# Fitting a minibinder to a Pseudomonas DUF3757 protein

The starting design is a 63-residue, three-helix minibinder lying across strands and loops of its target, a DUF3757 domain-containing protein from Pseudomonas.

Target: MQKTLAASLAILTLALMGHAYGQDPVTIATCPAKDTITQEQMSDGGYSYKASGPAGGTWTGENEAATADYLQAVTFTSATYKDSTKAVICDYEGSGDAGIRLVLKAFQNWQAAQGTDWNGSSCENSVVNQCAFAYSTLAPAQ

Starting design: PTQREYNDRFAARRAGVPTEELEAMLAHDEEKLRRGRRRKYGYYRQEAQRARVELRRRAAAAQ

Backbone model:
């Protein structure tokens, strides 16, 4: 009976160590690739932009000064994490005044993905995968 | 459209944005401008100005 209790304690110890390894998995995400962004002309001029985001979220943004050709003219240039809103900001820049910004907020437990160009909360790269990040969940929209 | 008509439309589109979101957008745009990579790039300057105008309006209204 004593030897079976020792085996039970070892199982419990392994379960605790397994629990530390078995914490909820993080999800890897990126800013949307440019060719997944859709645009819609706004009633007062300019364009709104959206793309499907992780966890059923939506990347959104607007540029009141945009023309229809801005979306084709821009390239991804940076991602930024803002802890105050728990948002990721995706910037796409072209020549002149061409610019698009998409935002998705409420990323819980955001971290830079390993092997990326993140420097703290800022990532400057033309390739969205080089600005990949991890998060645990996307909080419900309010 | 005239400059006044642009300013009025841009201000109206910011009126419904939560204050903390405007503050985050402004800080982001100011950081982009501070880095100097797009000092003449009107996009970040315009976005920062739009956020500043609305935030100042809210601060004045809270007095």
């Amino acid at each position: 009976m004593q030897k079976t209790l020792a085996a039970s304690l070892a199982i419990l110890t392994l379960a605790l160590m397994g629990h530390a390894y078995g914490q909820d998995p993080v999800t890897i995400a990126t800013c949307p690739a440019k060719d997944t962004i859709t645009q819609e002309q706004m009633s007062d001029g300019g364009y709104s932009y959206k793309a499907s985001g992780p966890a059923g979220g939506t990347w959104t943004g607007e540029n009141e000064a945009a023309t229809a050709d801005y979306l084709q003219a821009v390239t991804f240039t940076s991602a930024t994490y803002k802890d105050s809103t728990k948002a990721v900001i995706c910037d796409y820049e072209g020549s002149g005044d061409a610019g698009i910004r998409l935002v998705l907020k409420a990323f819980q437990n955001w971290q830079a993905a390993q092997g990326t160009d993140w420097n703290g909360s800022s990532c400057e790269n033309s390739v969205v995968n080089q600005c990949a990040f991890a998060y645990s969940t996307l909080a419900p929209a309010q | 459209p005239t400059q006044r008509e642009y300013n009025d439309r841009f201000a109206a589109r910011r009126a419904g944005v939560p204050t903390e979101e405007l503050e985050a957008m402004l800080a982001h745009d100011e950081e982009k401008l501070r880095r100097g990579r797009r000092r003449k790039y009107g996009y970040y300057r315009q976005e920062a100005q739009r956020a500043r105008v609305e935030l100042r309006r809210r601060a004045a209204a809270a007095q």

Arginines on helix 1 pair with target Asp44 and Glu64. Helix 2 crosses the strands carrying target Asp91 and Arg101, and tyrosines on helix 3 rest against target Glu93 and Gly99.

All structures and effects on binding here are computed estimates, not measurements. Each trial makes replacements in the baseline, the best binder so far.

## Trial 1

Arg9 lies against target Asp44 and hydrogen-bonds to its backbone; Arg38 has no lasting contact. Do Arg9Lys and Arg38Thr cost any binding?

Prediction: Yes, binding is lost. The variant cannot be placed reliably, so its contacts offer no explanation. The baseline stands.

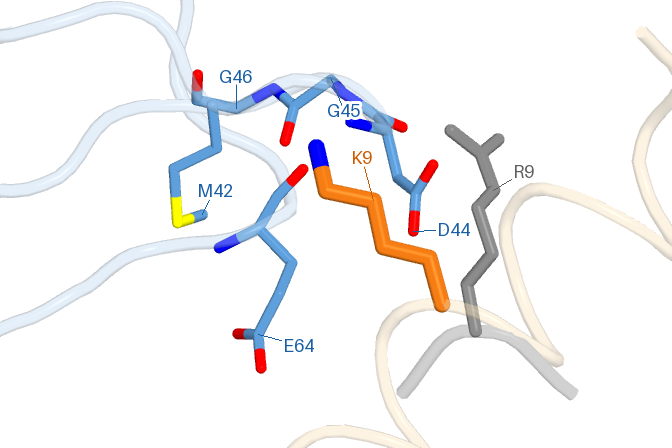
Arg9Lys, overlaid on the earlier pose near target Asp44 and Glu64, with the old side chain gray, the new orange and target residues blue. Only one of the repeated predictions is pictured each time, with dashes for its possible hydrogen bonds; the discussion ignores those that don't recur across predictions.

## Trial 2

Neither Leu33 on helix 2 nor Glu54 on helix 3 consistently touches the target. Do Leu33Ile and Glu54Leu improve or worsen binding?

Prediction: They improve it greatly, and both enter the baseline. Neither new residue holds a target contact, but Tyr6 now meets target Glu64 and Ala65, and Arg9 meets Glu64, while Arg50 loses its salt bridge there. The effect may be indirect, through how the helices settle.

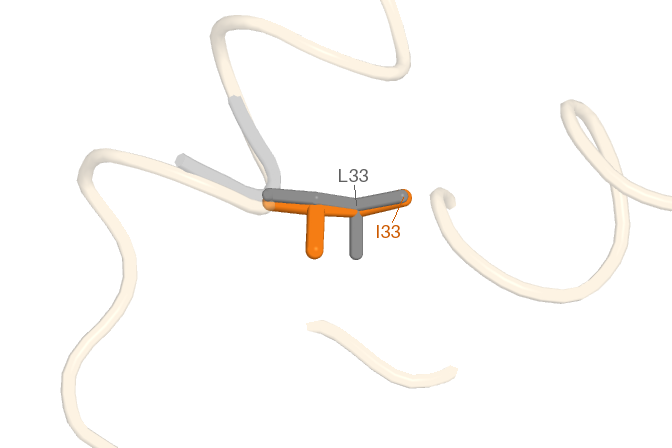
Leu33Ile, with no target residue near enough to draw.

## Trial 3

Arg13 salt-bridges to target Asp44 and touches Met42, Glu62 and Glu64. His28 rests on target Thr80, Lys82 and Ile89 and hydrogen-bonds to Asp91. With Arg13Ser and His28Tyr as the only differences, would binding stay the same?

Prediction: No, it would fall sharply, so neither is kept. Ser13 only hydrogen-bonds to target Glu62. Tyr28 bonds to target Thr80 and Asp91 and reaches Arg101, but leaves Lys82. Either replacement could contribute.

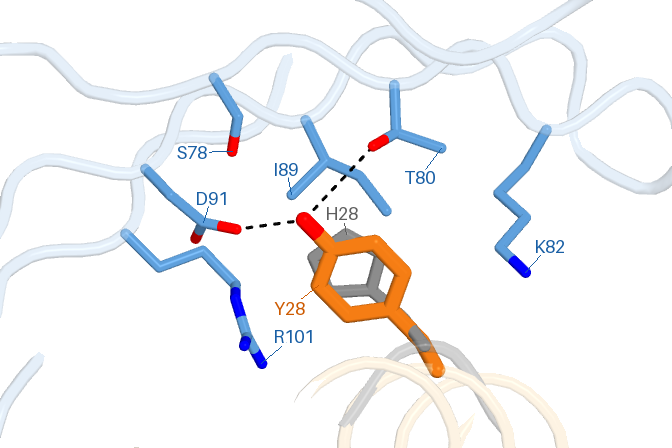
His28Tyr among target Thr80, Lys82 and Asp91.

## Trial 4

Tyr6 on helix 1 covers target Glu64 and Ala65; Lys32 on helix 2 hydrogen-bonds to target Ser78. Do Tyr6Val and Lys32Asn cost anything?

Prediction: Yes, binding weakens, and both are dropped. Val6 keeps the same partners, while Asn32 loses contact, probably being too short.

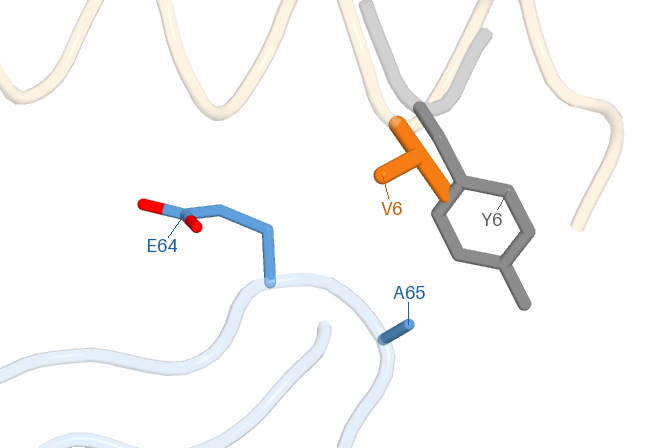
Tyr6Val beside target Glu64 and Ala65.

## Trial 5

Arg9 touches target Asp44 and Glu64. Tyr44 on helix 3 lies on target Asp91 and Glu93, hydrogen-bonding to the latter. Do Arg9Ala and Tyr44His improve or worsen binding?

Prediction: They worsen it greatly and are discarded. Both positions disengage and the binder shifts, suggesting that the smaller side chains cannot anchor it.

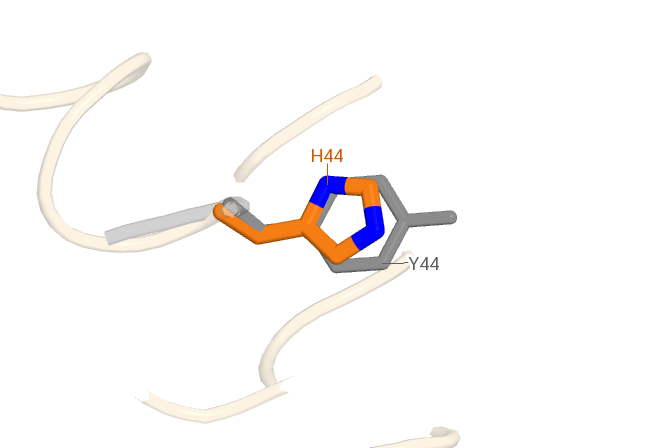
Tyr44His, with the old binder overlaid on the new pose and no target residue close enough to draw.

## Trial 6

Arg14 on helix 1 salt-bridges to target Glu64; His28 sits by target Lys82 and Asp91. Would binding stay the same with Arg14Leu and His28Tyr?

Prediction: No, it would decrease greatly, so the baseline stands. Leu14 has no charge to pair with Glu64 and loses contact, while Tyr28 sits as before. Arg13 switches its salt bridge from target Asp44 to Glu64, possibly loosening helix 1.

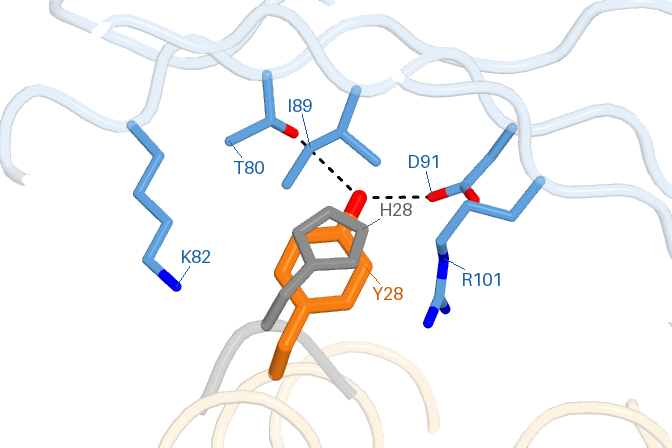
His28Tyr near target Ile89, Asp91 and Arg101.

## Trial 7

His28 contacts target Thr80, Lys82, Ile89 and Asp91. Does His28Tyr alone cost any binding?

Prediction: Yes, binding is lost, and histidine stays. Tyrosine adds a hydrogen bond to target Thr80 and contact with Arg101, but again leaves Lys82. The larger ring may fit less well despite its new contacts. The steeper losses in trials 3 and 6 suggest that the arginine replacements did harm too.

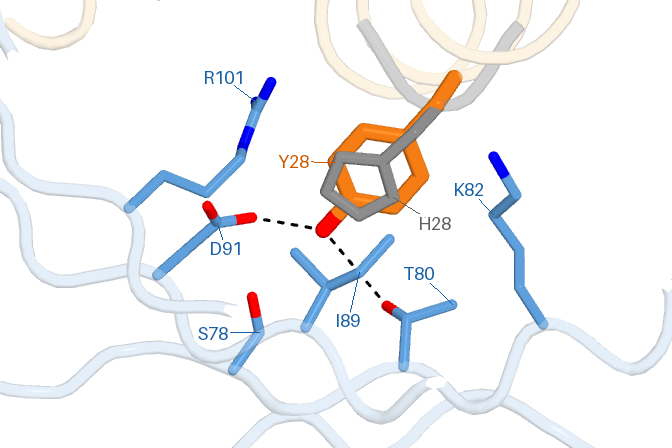
His28Tyr with target Thr80, Lys82 and Arg101.

## Trial 8

Tyr43 on helix 3 rests on target Gly99. Does Tyr43Arg improve or worsen binding?

Prediction: It worsens it greatly and is dropped. Arg43 touches target Asn63 and Gly99 and bonds to the Glu62 backbone, but approaches the positive Arg101. Repulsion and the loss of a flat ring over glycine are plausible causes.

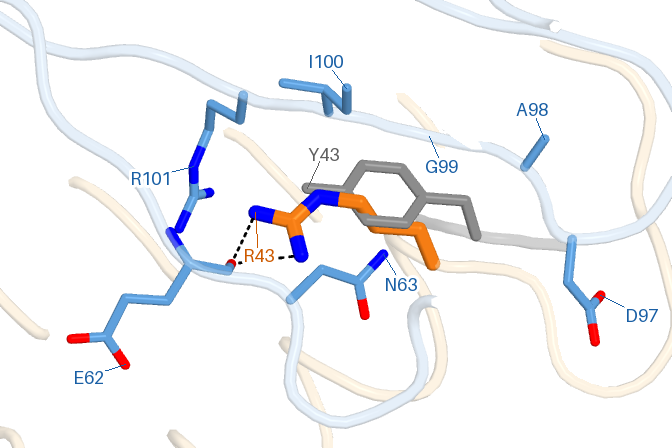
Tyr43Arg among target Glu62, Gly99 and Arg101.

## Trial 9

Lys40, in the loop before helix 3, only grazes target Gly94 and Gly96. If Lys40Val were the only difference, would binding stay the same?

Prediction: No, it would increase, and Val40 joins the baseline. It nestles against target Glu93, Gly94 and Ser95. Arg39 and Tyr43 gain backbone hydrogen bonds to target Gly96, and Lys32 salt-bridges to target Asp91. Compact valine probably lets the loop sit closer.

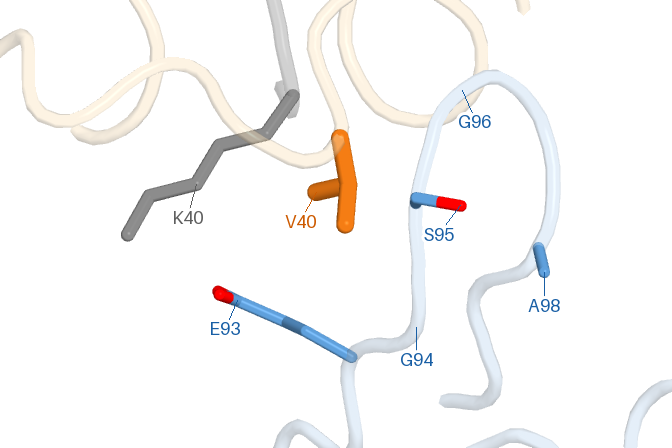
Lys40Val beside target Glu93, Gly94 and Ser95.

## Trial 10

Val40 lies along target Glu93 to Ser95; His28 bonds to target Asp91. Do His28Tyr and Val40Phe cost anything?

Prediction: Yes, much binding is lost, and neither is kept. Tyr28 retains that bond, but Phe40 loses contact, and the backbone bonds from Arg39 and Gly42 to target Gly96 disappear. Phenylalanine may be too bulky, compounding the tyrosine's cost.

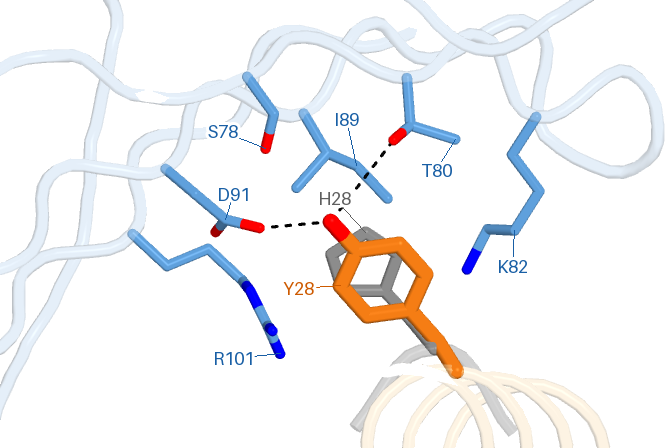
His28Tyr near target Thr80, Asp91 and Arg101.

## Trial 11

Lys32 engages target Ser78 and Asp91; Arg50 on helix 3 just brushes target Ala65. Do Lys32Tyr and Arg50Tyr improve or worsen binding?

Prediction: They worsen it greatly, so the baseline stands. Tyr32 bonds to Ser78, and Tyr50 has no regular partner. Losing the Asp91 salt bridge may matter, though neither replacement is tested alone.

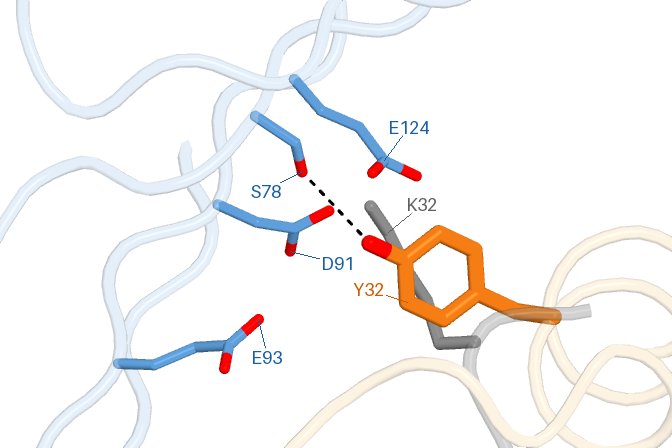
Lys32Tyr beside target Ser78 and Asp91.

## Trial 12

Tyr44 lies on target Asp91 and hydrogen-bonds to Glu93. With Tyr44Trp alone, would binding stay the same?

Prediction: No, it would drop steeply, so tyrosine stays. Trp44 touches both acids and target Arg101 but loses the hydrogen bond, and the neighbouring binder loop sheds contacts. Tyrosine's hydroxyl and size both seem useful.

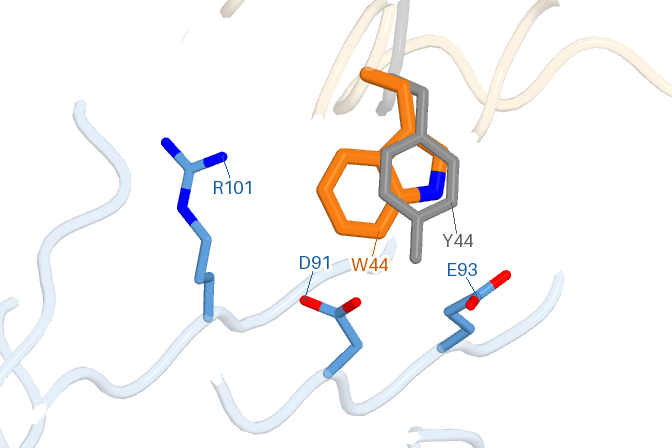
Tyr44Trp with target Asp91, Glu93 and Arg101.

## Trial 13

Lys32 engages target Ser78 and Asp91; the backbone of loop residue Arg39 bonds to target Gly96. Do Lys32Gly and Arg39Trp cost any binding?

Prediction: Yes, a great deal, and both are discarded. Gly32 loses contact, while Trp39 leaves Gly96 for target Asp91 and Glu93. Glycine may also destabilize helix 2, but the effects cannot be separated.

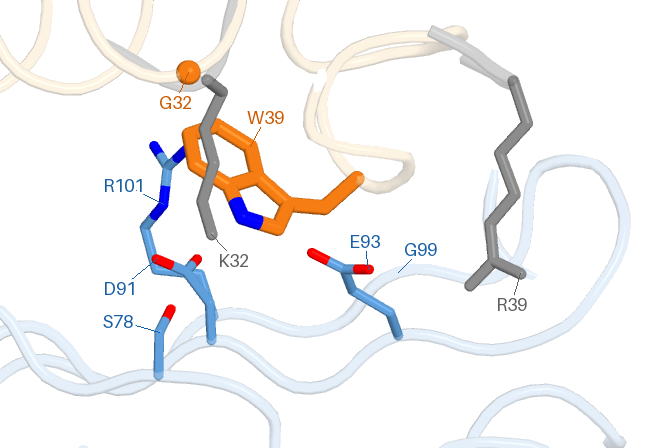
Arg39Trp and Lys32Gly near target Ser78, Asp91 and Glu93, with the old binder overlaid on the new pose.

## Trial 14

Tyr43 now touches target Asp97 and Gly99 and shares a backbone bond with Gly96. Does Tyr43Met improve or worsen binding?

Prediction: It worsens it greatly and is dropped. Met43 retains only Gly99. Since neutral methionine and charged arginine both fare poorly, the aromatic ring probably matters.

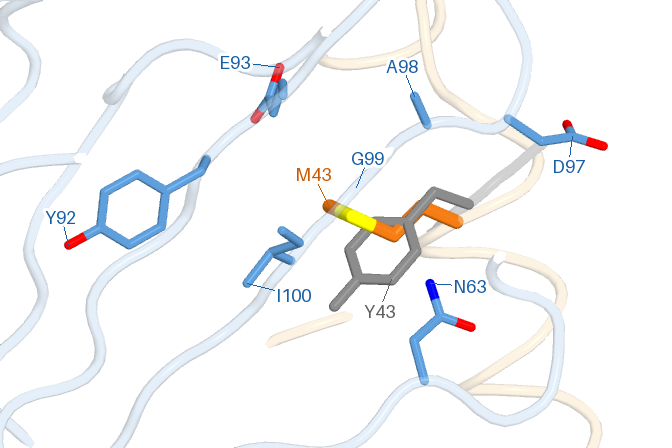
Tyr43Met near target Asp97 and Gly99.

## Trial 15

Arg13 touches target Met42 and Glu62 and pairs with Asp44; Tyr44 bonds to target Glu93. Would binding stay the same with Arg13Leu and Tyr44Gln?

Prediction: No, it would fall sharply, and neither is kept. No dependable arrangement emerges, so blaming the lost charge or ring is conjecture.

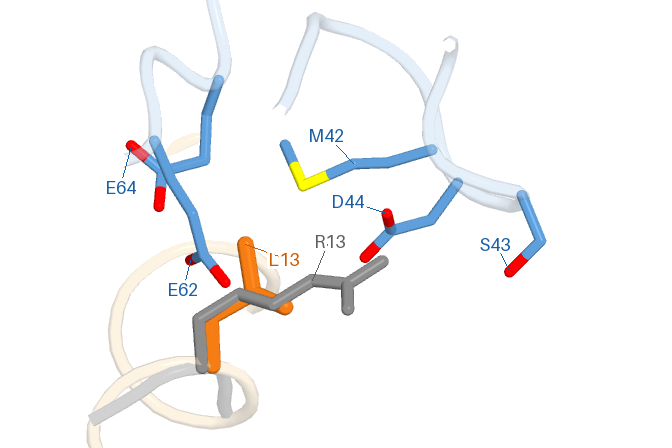
Arg13Leu, overlaid on the earlier pose near target Met42 and Asp44.

## Trial 16

Arg13 salt-bridges to target Asp44, and Asp29 on helix 2 to target Arg101. Do Arg13Glu and Asp29Asn cost anything?

Prediction: Yes, much binding is lost, so the baseline stands. The variant's placement is uncertain. Glutamate would presumably be repelled by the acidic patch, and asparagine cannot form a salt bridge.

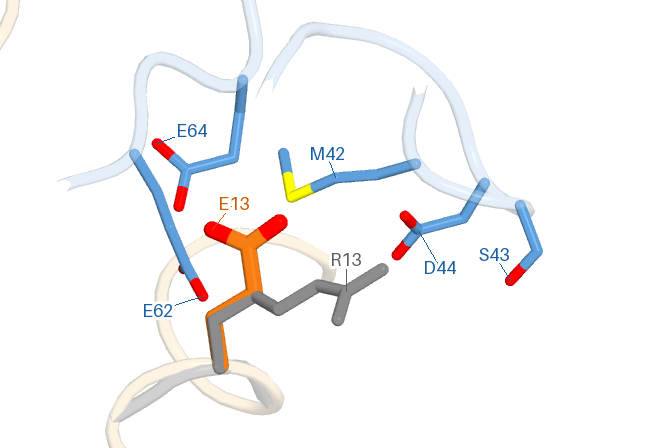
Arg13Glu, overlaid on the earlier pose near target Asp44, Glu62 and Glu64.

## Trial 17

Glu21 on helix 2 touches target Thr85 and salt-bridges to Lys105; Lys32 engages target Ser78 and Asp91. Do Glu21Gln and Lys32Arg improve or worsen binding?

Prediction: They worsen it and are dropped. Gln21 only hydrogen-bonds to Lys105. Arg32 keeps Ser78 but trades Asp91 for target Glu93 and Glu124. Either lost charge pair could be responsible.

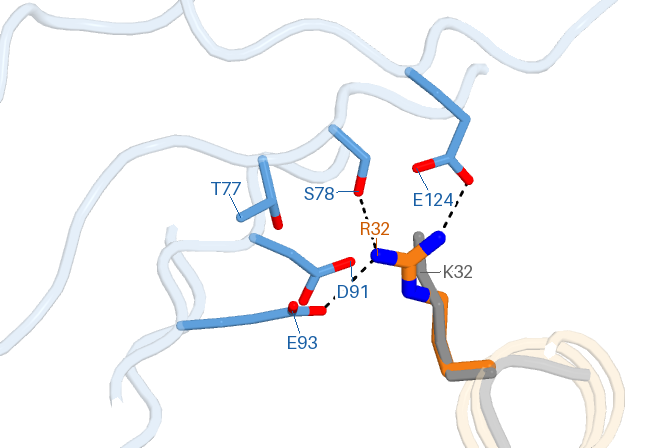
Lys32Arg among target Asp91, Glu93 and Glu124.

## Trial 18

Tyr6 covers target Glu64 and Ala65. If Tyr6Phe were the only difference, would binding stay the same?

Prediction: Yes, about the same, and the baseline is retained. Phe6 has the same partners, so the hydroxyl appears dispensable.

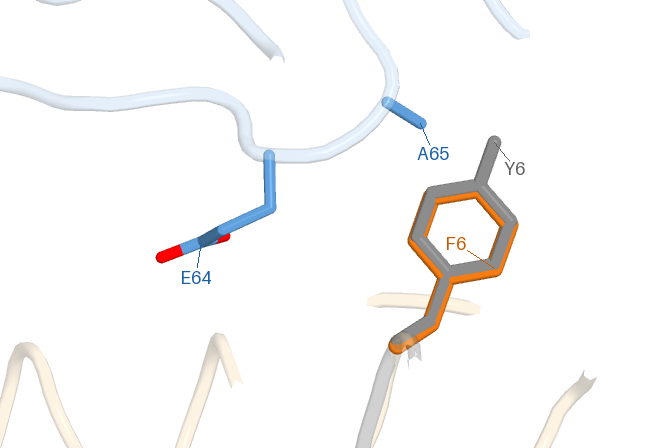
Tyr6Phe beside target Glu64 and Ala65.

## What this target wants

The best design carries Leu33Ile, Lys40Val and Glu54Leu, and is predicted to bind far better than the start.

Final design: PTQREYNDRFAARRAGVPTEELEAMLAHDEEKIRRGRRRVYGYYRQEAQRARVLLRRRAAAAQ

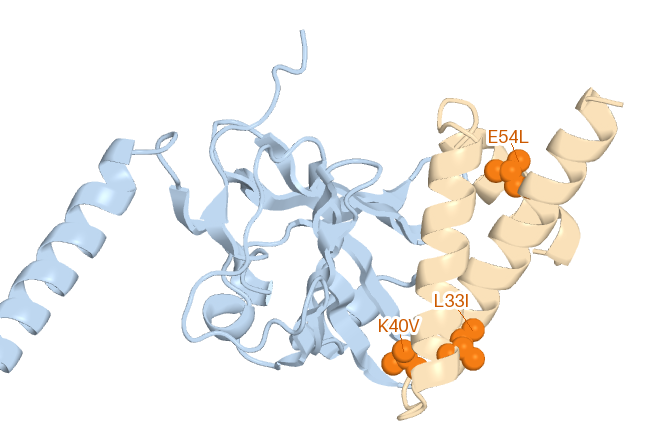
The final complex, with the target pale blue, the binder pale orange and side chains changed from the start as orange spheres.

On helix 1, the predictions favor arginines at 9, 13 and 14 facing the acidic patch around target Asp44 and Glu64, with tyrosine or phenylalanine at 6. On helix 2, they favor His28 and Lys32 at target Asp91, and acids at 21 and 29 opposite target Lys105 and Arg101. The support for these charge pairs comes from combined replacements, so each is individually less certain.

They also favor compact valine at 40, with the nearby backbone bonded to target Gly96, and tyrosines at 43 and 44 against target Gly99 and Glu93. Ile33 and Leu54 are favored as a pair, without direct contact. The predictions argue against larger rings at 28 and 44, a bulky ring at 40, losing the ring at 43, and giving up established salt bridges merely to add contacts.